Editing an antibody Fv against an archaeal Alba-like protein

The target is the DNA/RNA-binding protein Alba-like domain-containing protein from Nitrososphaerota.

Target sequence: MEETKQIAQHPPYTYFVRNDPIMPAALDVFTILNKHGKTILLAKGLNIPAAVAIANIIVEKMLHNSCKTDYIKLDSENEFGKRMISTIEISISKN

Starting Fv, with VH and VL each numbered sequentially: VH: QITLKESGPTLVKPTQTLTLTCTVSGFSLSKALIHWIRQPPGKALEWLGVIVFNDFPAYNAAFMSRLTITKDNSKNQVVLTMNNMDPVDTATYYCARQDGNETGLDYWGQGTLVTVSS VL: DIQMTQSPSSLSASVGDRVTITCKASQDIYDDVAWYQQKPGKAPKLLIYDATNRETGVPDRFSGSGYGTDFTFTISSLQPEDIATYFCQQTVRTPHTFGQGTKLEIK

Modelled complex:
Amino acid sequence: MEETKQIAQHPPYTYFVRNDPIMPAALDVFTILNKHGKTILLAKGLNIPAAVAIANIIVEKMLHNSCKTDYIKLDSENEFGKRMISTIEISISKN
Amino acid sequence: QITLKESGPTLVKPTQTLTLTCTVSGFSLSKALIHWIRQPPGKALEWLGVIVFNDFPAYNAAFMSRLTITKDNSKNQVVLTMNNMDPVDTATYYCARQDGNETGLDYWGQGTLVTVSS
Amino acid sequence: DIQMTQSPSSLSASVGDRVTITCKASQDIYDDVAWYQQKPGKAPKLLIYDATNRETGVPDRFSGSGYGTDFTFTISSLQPEDIATYFCQQTVRTPHTFGQGTKLEIK
């Protein structure tokens, strides 16, 4: 199993969506929202559906009427001319 | 006064299902998170899971296949169910509160020792 | 899972000594660390949350510091009632893992 320790270069309210189970990930995002008043979900490629699922659980279930989606940014990246990977950025804040 | 208290059987046979009840007082379950943690004798604390507002549980993946956490706000109770108990599951089981605005577990129950043996 | 490695595993010190316990996370957890005291036969008691904030009612001889992966818990002047096991916990990622604990004894 390969894990690279990442230097903290993003704000603490940033959540990188990976292939974790959805409900534990939703709890992590919920915790960030409660602590910081906002969160930014970042996902690439095959992790994008999970980011959307987590955002919906937060906004429609866990914090229904207590938070809102600020914006959704869709983009793409190239790996030095090899292939394009879709990206998503979802911003959520508490009311 | 904020209190939590675990109740349930103290002796369980292998393969049986454990059911523990955490009864709370002095705060609203609708505004707090209740965590379950266990501690095998002489060992470190193990986080089992949590139930958040609106009855959404999240579990430690290591226990997810046999663990269920539910709550009943009207009874001030949170219930832990763990299937297929084994002697390695012998531990003191705690419920603990997280205030919705903080990350630490500020109030704990006294704990209940559950022994799993034939 | 994020691993929390505590050092030392046990410690003996005299009343009045400065005691330091460290906790190292396997990845960046910002300031999302809690410290607990557990006396024999009792439930853990929260002392420090968010790495540096003392919980209400906790004596000011207890303090915490750190950010990122390296965290320190300090008792500035050890008292007889501080005999306990001390645990760190990360609170940023599920499961909310605990350190293995540090048993503190008085010489």
């Amino acid at each position: 199993m390969e894990e690279t320790k990442q230097i903290a270069q993003h704000p603490p309210y940033t959540y990188f969506v990976r292939n974790d189970p959805i409900m534990p990930a939703a709890l992590d995002v919920f915790t960030i929202l409660n602590k910081h008043g906002k969160t930014i979900l970042l996902a690439k490629g095959l992790n994008i559906p999970a980011a959307v699922a987590i955002a919906n659980i937060i906004v429609e279930k866990m914090l229904h009427n207590s938070c809102k989606t600020d914006y959704i940014k869709l983009d793409s990246e190239n790996e030095f001319g090899k292939r394009m990977i879709s990206t998503i950025e979802i911003s959520i804040s508490k009311n | 006064q904020i209190t939590l208290k675990e109740s349930g059987p103290t002796l369980v046979k292998p393969t049986q299902t454990l059911t523990l009840t955490c009864t709370v007082s002095g705060f609203s379950l609708s505004k707090a998170l209740i965590h379950w943690i266990r501690q095998p004798p002489g060992k470190a604390l193990e986080w089992l899971g949590v139930i958040v507002f609106n009855d959404f549980p999240a579990y430690n993946a290591a226990f997810m296949s046999r663990l269920t956490i539910t709550k009943d706000n009207s009874k001030n109770q949170v219930v832990l169910t763990m299937n297929n108990m084994d002697p390695v599951d012998t531990a003191t089981y705690y419920c603990a509160r997280q205030d919705g605005n903080e990350t630490g577990l500020d109030y704990w129950g006294q704990g209940t020792l559950v022994t799993v043996s034939s | 899972d994020i691993q929390m490695t505590q050092s030392p595993s046990s410690l003996s010190a005299s009343v009045g000594d400065r005691v330091t316990i460290t906790c190292k996370a396997s990845q960046d957890i910002y300031d999302d660390v809690a410290w607990y005291q557990q006396k024999p036969g009792k439930a853990p008691k929260l002392l420090i949350y968010d790495a540096t904030n003392r919980e209400t009612g906790v004596p000011d001889r207890f303090s915490g510091s750190g950010y990122g992966t390296d965290f320190t818990f300090t008792i500035s002047s050890l008292q007889p009632e501080d005999i306990a096991t001390y645990f760190c916990q990360q609170t940023v990622r599920t499961p909310h893992t605990f350190g293995q604990g540090t048993k503190l004894e008085i010489k």

Every structure and outcome described here is a computed prediction, and none rests on a binding measurement.

The first variant, VH G100→L/N101→V, is about as likely to bind as the starting design, by the model. VH G100 forms a backbone hydrogen bond to target N34, whereas the leucine lies against target F30. VH position 101 holds no lasting contact with either side chain, and VL H96 gains a hydrogen bond to target D28. These gains and losses may simply cancel. The starting design remains the baseline, the design on which the next edit is made.

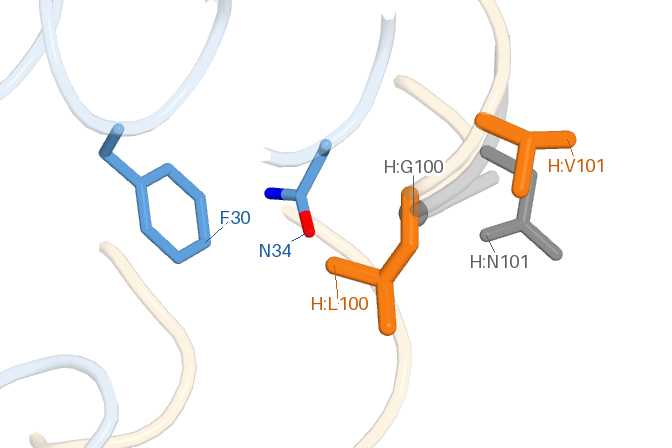
VH G100→L/N101→V beside target F30 and N34, with old side chains in gray, new ones in orange and target residues in blue. In every panel, a dashed line is a polar contact in that particular model; a bond that most other predictions lack is treated as absent in the text.

VH P57→T makes binding more likely in the model. Proline and threonine both only graze target M23, but the neighboring VH F56 gains packing on target A26 and L27 while leaving target K61. Removing proline's backbone constraint may let the CDR-H2 loop settle better on this nonpolar surface. The edit enters the baseline.

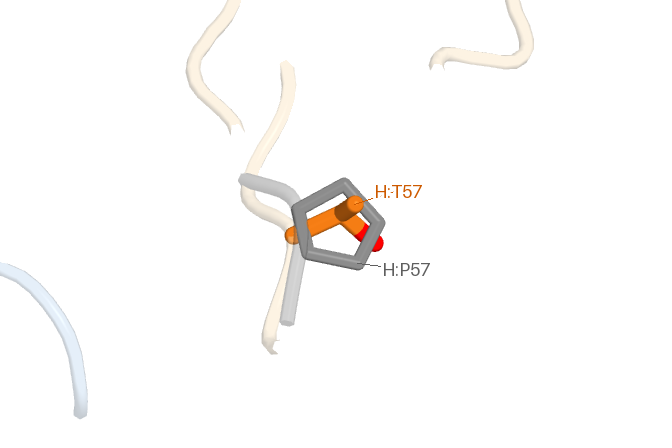
VH P57→T, with no target residue near enough to be drawn.

With VH N54→H and VL D28→R/D31→N, predicted binding becomes far less likely. In the baseline, VH N54 hydrogen-bonds to the backbone of target K61. In CDR-L1, VL D28 touches target I7 and bonds to the backbone of target A8, while VL D31 forms a salt bridge with target K35. The variant cannot be placed reliably on the target. Disturbing these polar links is a plausible cause, though no single edit can be blamed, and all are discarded.

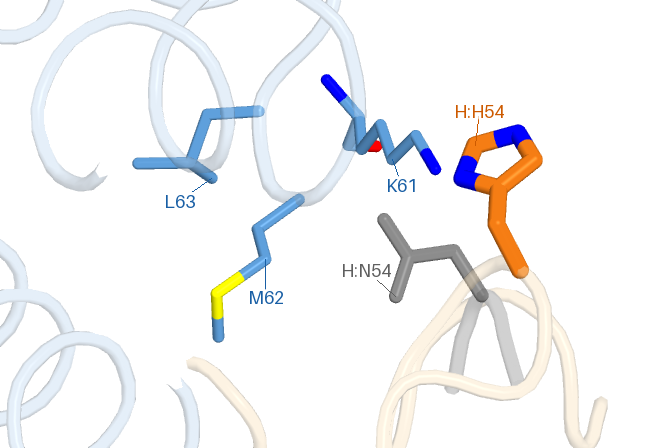
VH N54→H with target K61, M62 and L63.

The single edit VH N101→Y leaves the design less likely to bind, by the model. The asparagine, in CDR-H3, has no stable contact to lose, and the variant's position on the target is uncertain, so the contacts do not explain the decline. The baseline is unchanged.

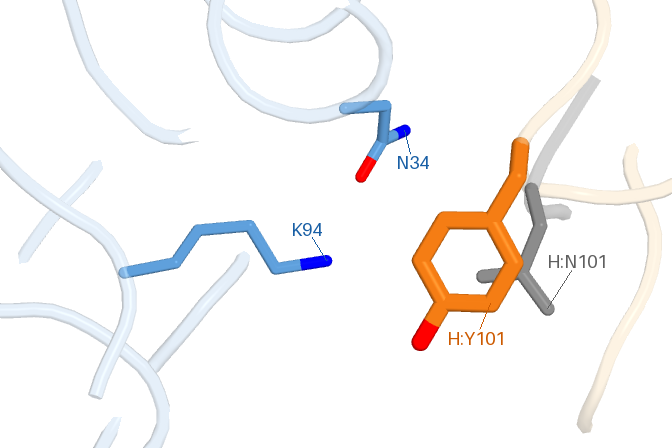
VH N101→Y with target N34 and K94.

VH V52→F/F56→L with VL N53→T leaves the modelled likelihood of binding about the same. VH V52 reaches only target F30, whereas phenylalanine also covers target L27 and M62. Conversely, leucine at VH 56 keeps target M23 and M62 but gives up A26, L27 and I57. Nearby, VH A58 shifts from target L27 to M23 and P24, and VL position 53 stays out of contact. Growth at one CDR-H2 position may offset shrinkage at the other. The variant is not adopted.

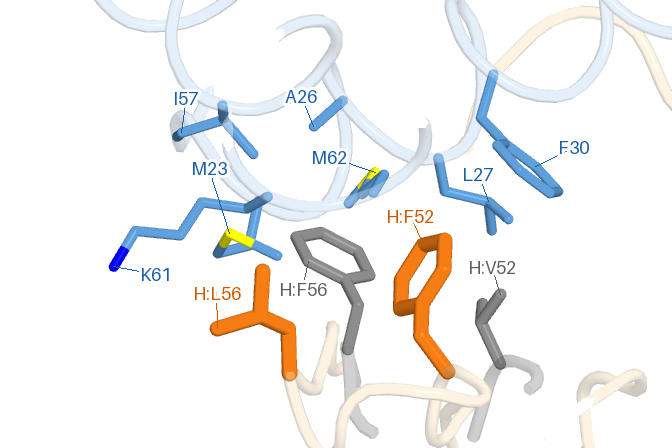
VH V52→F/F56→L among target residues including M23, L27, F30 and M62.

The variant VH V52→I/A58→Y is far less likely to bind, according to the model. The original valine rests on target F30 and the alanine on target L27, and no dependable arrangement emerges once they are replaced. Isoleucine adds just one carbon, while tyrosine puts a whole ring where a methyl group already meets the target. Crowding at VH 58 is therefore a reasonable but untested explanation. Both edits are dropped.

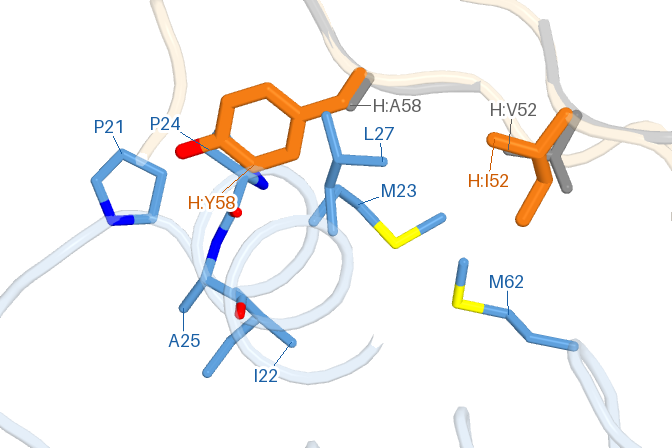
VH V52→I/A58→Y laid onto the baseline pose, near target M23, P24, L27 and M62.

Pairing VH F56→V with VL R93→N makes binding much less likely in the model. VH F56 spreads across target M23, A26, L27, I57 and M62. VL R93, in CDR-L3, lies against target Y15 and forms a salt bridge with target D28. The variant has no trustworthy placement, perhaps because valine is too short for the hydrophobic patch, because asparagine lacks arginine's reach and charge, or both. The baseline stands.

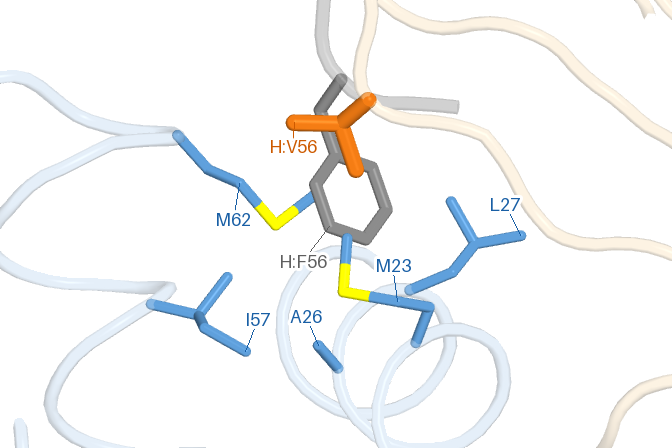
VH F56→V with target M23, A26, L27, I57 and M62.

VH V52→F/Q98→R/G100→F gives a design that is more likely to bind, by the model. VH F52 again extends from target F30 to L27 and M62. Arginine at VH 98 packs against target T31 and hydrogen-bonds to it, where glutamine had no steady partner. VH G100 only brushed target N34 in the baseline, and F100 bonds to it through the backbone.

Since VH V52→F also appeared in a variant with no net gain, the benefit may come from the CDR-H3 edits or from the combination. All three edits are carried forward.

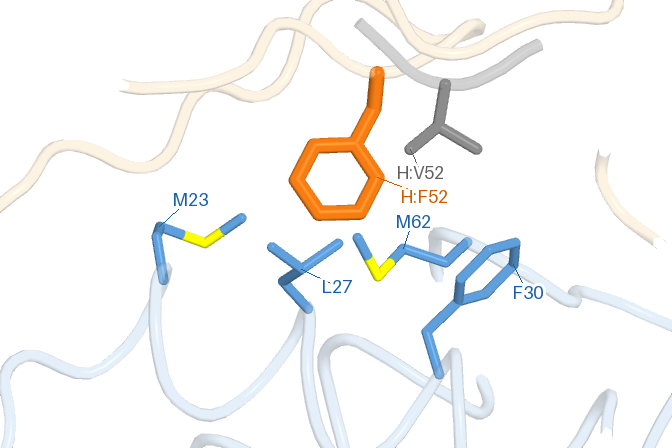
VH V52→F with target M23, L27, F30 and M62.

The model finds VH F52→W/F56→W with VL R93→D far less likely to bind. Between them, the baseline phenylalanines cover target M23, L27, F30, I57, K61 and M62. VL R93 touches target Y15, bonds to the backbone of target F16 and pairs with target D20, although it also sits near the like-charged target R18. No reliable complex is obtained for the variant. Two tryptophans may overfill the patch, and aspartate may be repelled by target D20 and D28. None of the edits is kept.

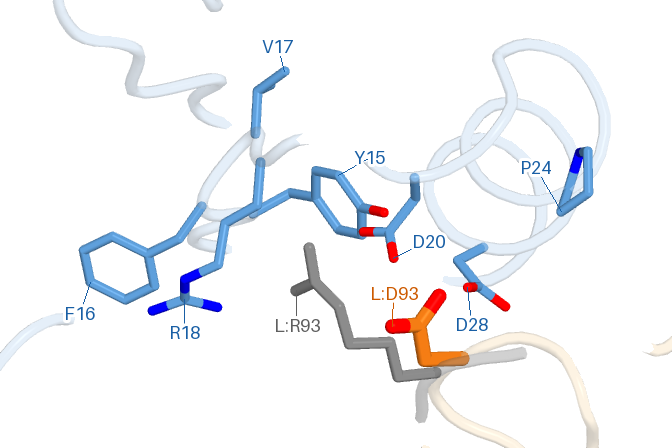
VL R93→D laid onto the baseline pose, near target Y15, F16, R18, D20 and D28.

After VH E102→G and VL V92→L, binding is predicted to be more likely. VH position 102 makes no persistent contact before or after, and both side chains at VL 92 merely skim target D28. The new contact is next door, where VH T103 meets target K35. Glycine may let CDR-H3 adjust, but the edited residues' own contacts do not account for the gain. This variant becomes the baseline.

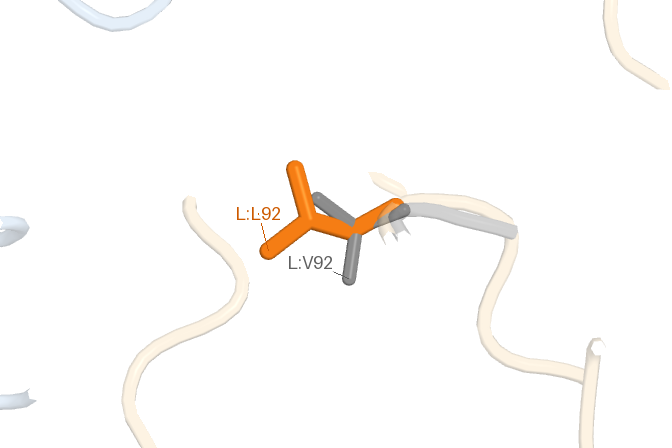
VL V92→L, with no target residue within drawing distance.

VH T57→A/F100→L with VL H96→L is about as likely to bind as the baseline, by the model. VH position 57 still only grazes target M23. Leucine at VH 100 keeps the backbone bond to target N34 but loses the ring's contact with target F30. Leucine at VL 96 loses both the histidine's packing on target L27 and its hydrogen bond to target D28. New packing by VH F52 on target M23 and by VL R93 on target D28 may compensate. The baseline is retained.

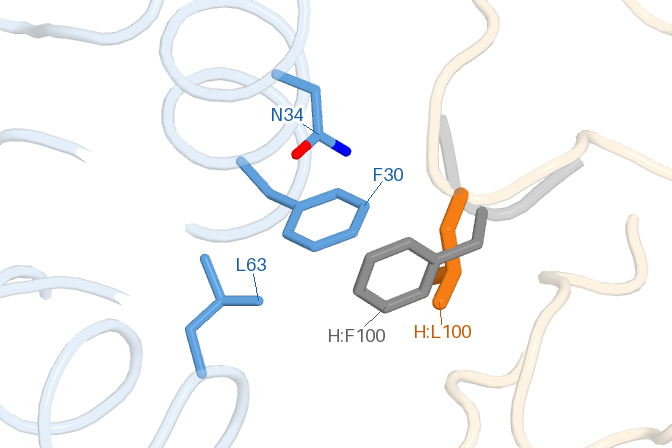
VH F100→L with target F30, N34 and L63.

VH I34→V with VL E55→F brings no appreciable change in the predicted chance of binding. These positions, in CDR-H1 and CDR-L2, have no steady contact with the target in either form, which probably explains the indifference. Neither edit is carried forward.

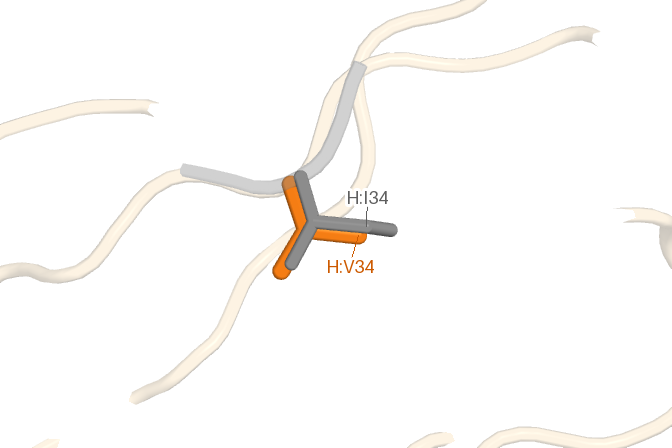
VH I34→V, with no target residue close enough to show.

With VH F53→P/F56→L/N101→Y, the design is more likely to bind, by the model. Proline at VH 53 gives up contact with target F30, and leucine at VH 56 keeps target M23, K61 and M62 while losing I57. Tyrosine at VH 101 packs against target N34, which asparagine scarcely reached. In addition, VH N54 gains a hydrogen bond to the backbone of target K61, and the framework residue VH M64 meets target P24.

A reshaped CDR-H2 may seat the Fv differently. VH N101→Y was unfavorable alone on an earlier baseline, so its effect may depend on its surroundings, or the other edits may outweigh it. All three join the baseline.

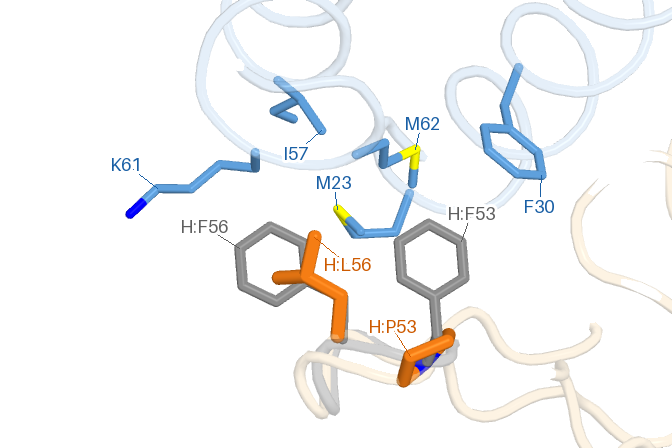
VH F53→P/F56→L with target M23, F30, I57, K61 and M62.

VH D99→E with VL N53→T leaves binding about equally likely in the model. Neither position engages the target before or after. VH R98 picks up a contact with target F30 without evident benefit, and the baseline stays as it is.

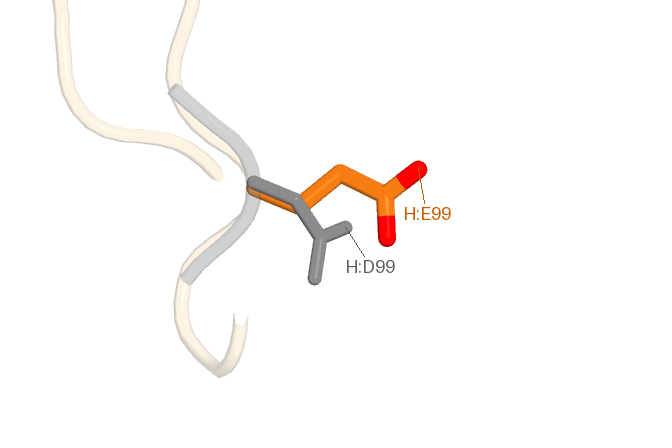
VH D99→E, with no target residue near enough to appear.

VH L56→R with VL D50→W/R93→Y makes binding far less likely, by the model. In the baseline, VH L56 rests on target M23, K61 and M62, VL D50 forms a salt bridge with target K35, and VL R93 forms one with target D20. The variant cannot be positioned with confidence. It would put a positive charge on a largely nonpolar patch beside a lysine and remove charged partners elsewhere, any of which could contribute. The edits are set aside.

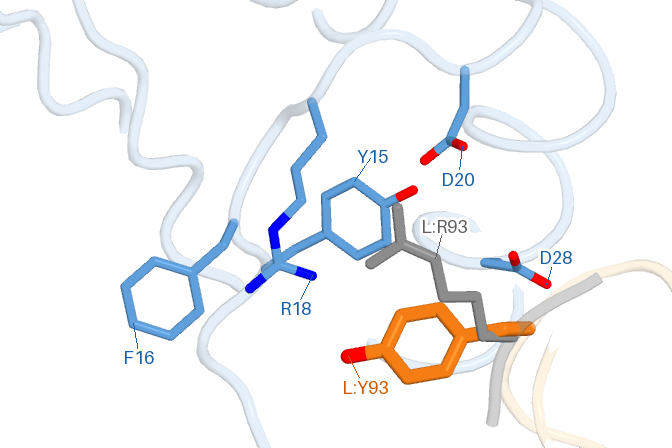
VL R93→Y laid onto the baseline pose, near target Y15, F16, R18, D20 and D28.

The best design overall carries VH V52→F/F53→P/F56→L/P57→T/Q98→R/G100→F/N101→Y/E102→G and VL V92→L. By the model, it is far more likely to bind than the starting Fv, and its interface is predicted with confidence.

Final design: VH: QITLKESGPTLVKPTQTLTLTCTVSGFSLSKALIHWIRQPPGKALEWLGVIFPNDLTAYNAAFMSRLTITKDNSKNQVVLTMNNMDPVDTATYYCARRDFYGTGLDYWGQGTLVTVSS VL: DIQMTQSPSSLSASVGDRVTITCKASQDIYDDVAWYQQKPGKAPKLLIYDATNRETGVPDRFSGSGYGTDFTFTISSLQPEDIATYFCQQTLRTPHTFGQGTKLEIK

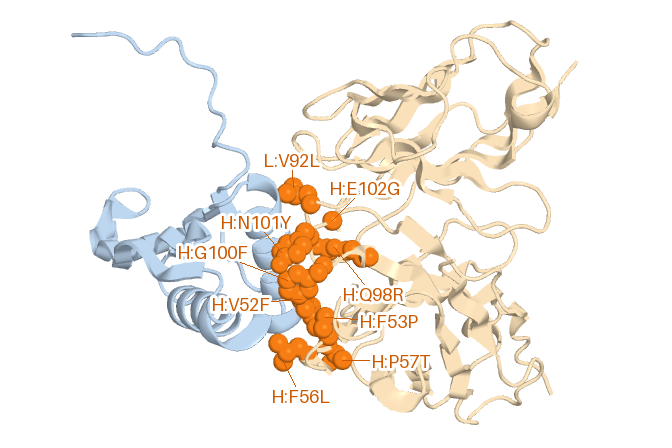
The final complex, with the target in pale blue, the binder in pale orange and side chains that differ from the start as orange spheres.

The predictions favor a binder that covers the hydrophobic helical surface formed by target M23, P24, L27, F30 and M62. Phenylalanine suits VH 52, leucine or phenylalanine suits VH 56, and a small alanine fits at VH 58, supported by VH L33, W47, V50 and M64. At the edge of this patch, VH N54 bonds to the backbone of target K61. In CDR-H3, the favored combination has arginine at VH 98 reaching target T31, with the backbone of VH F100 and the side chain of VH Y101 meeting target N34. Positions with little direct contact matter too, as threonine is preferred to proline at VH 57.

On the VL side, the predictions favor complementary polar groups: acidic D31, D32 and D50 around target K35, a hydrogen-bonding T94 at target D28, and a long, positive R93 near target D20. VL H96 also bonds to target D28 but appears replaceable. They disfavor combinations that remove VL R93 or an acidic partner of target K35, put tyrosine at VH 58, place tryptophans at VH 52 and 56, or make VH 56 as short as valine or positively charged. Each of these was tried only alongside other edits, so its individual cost remains an inference.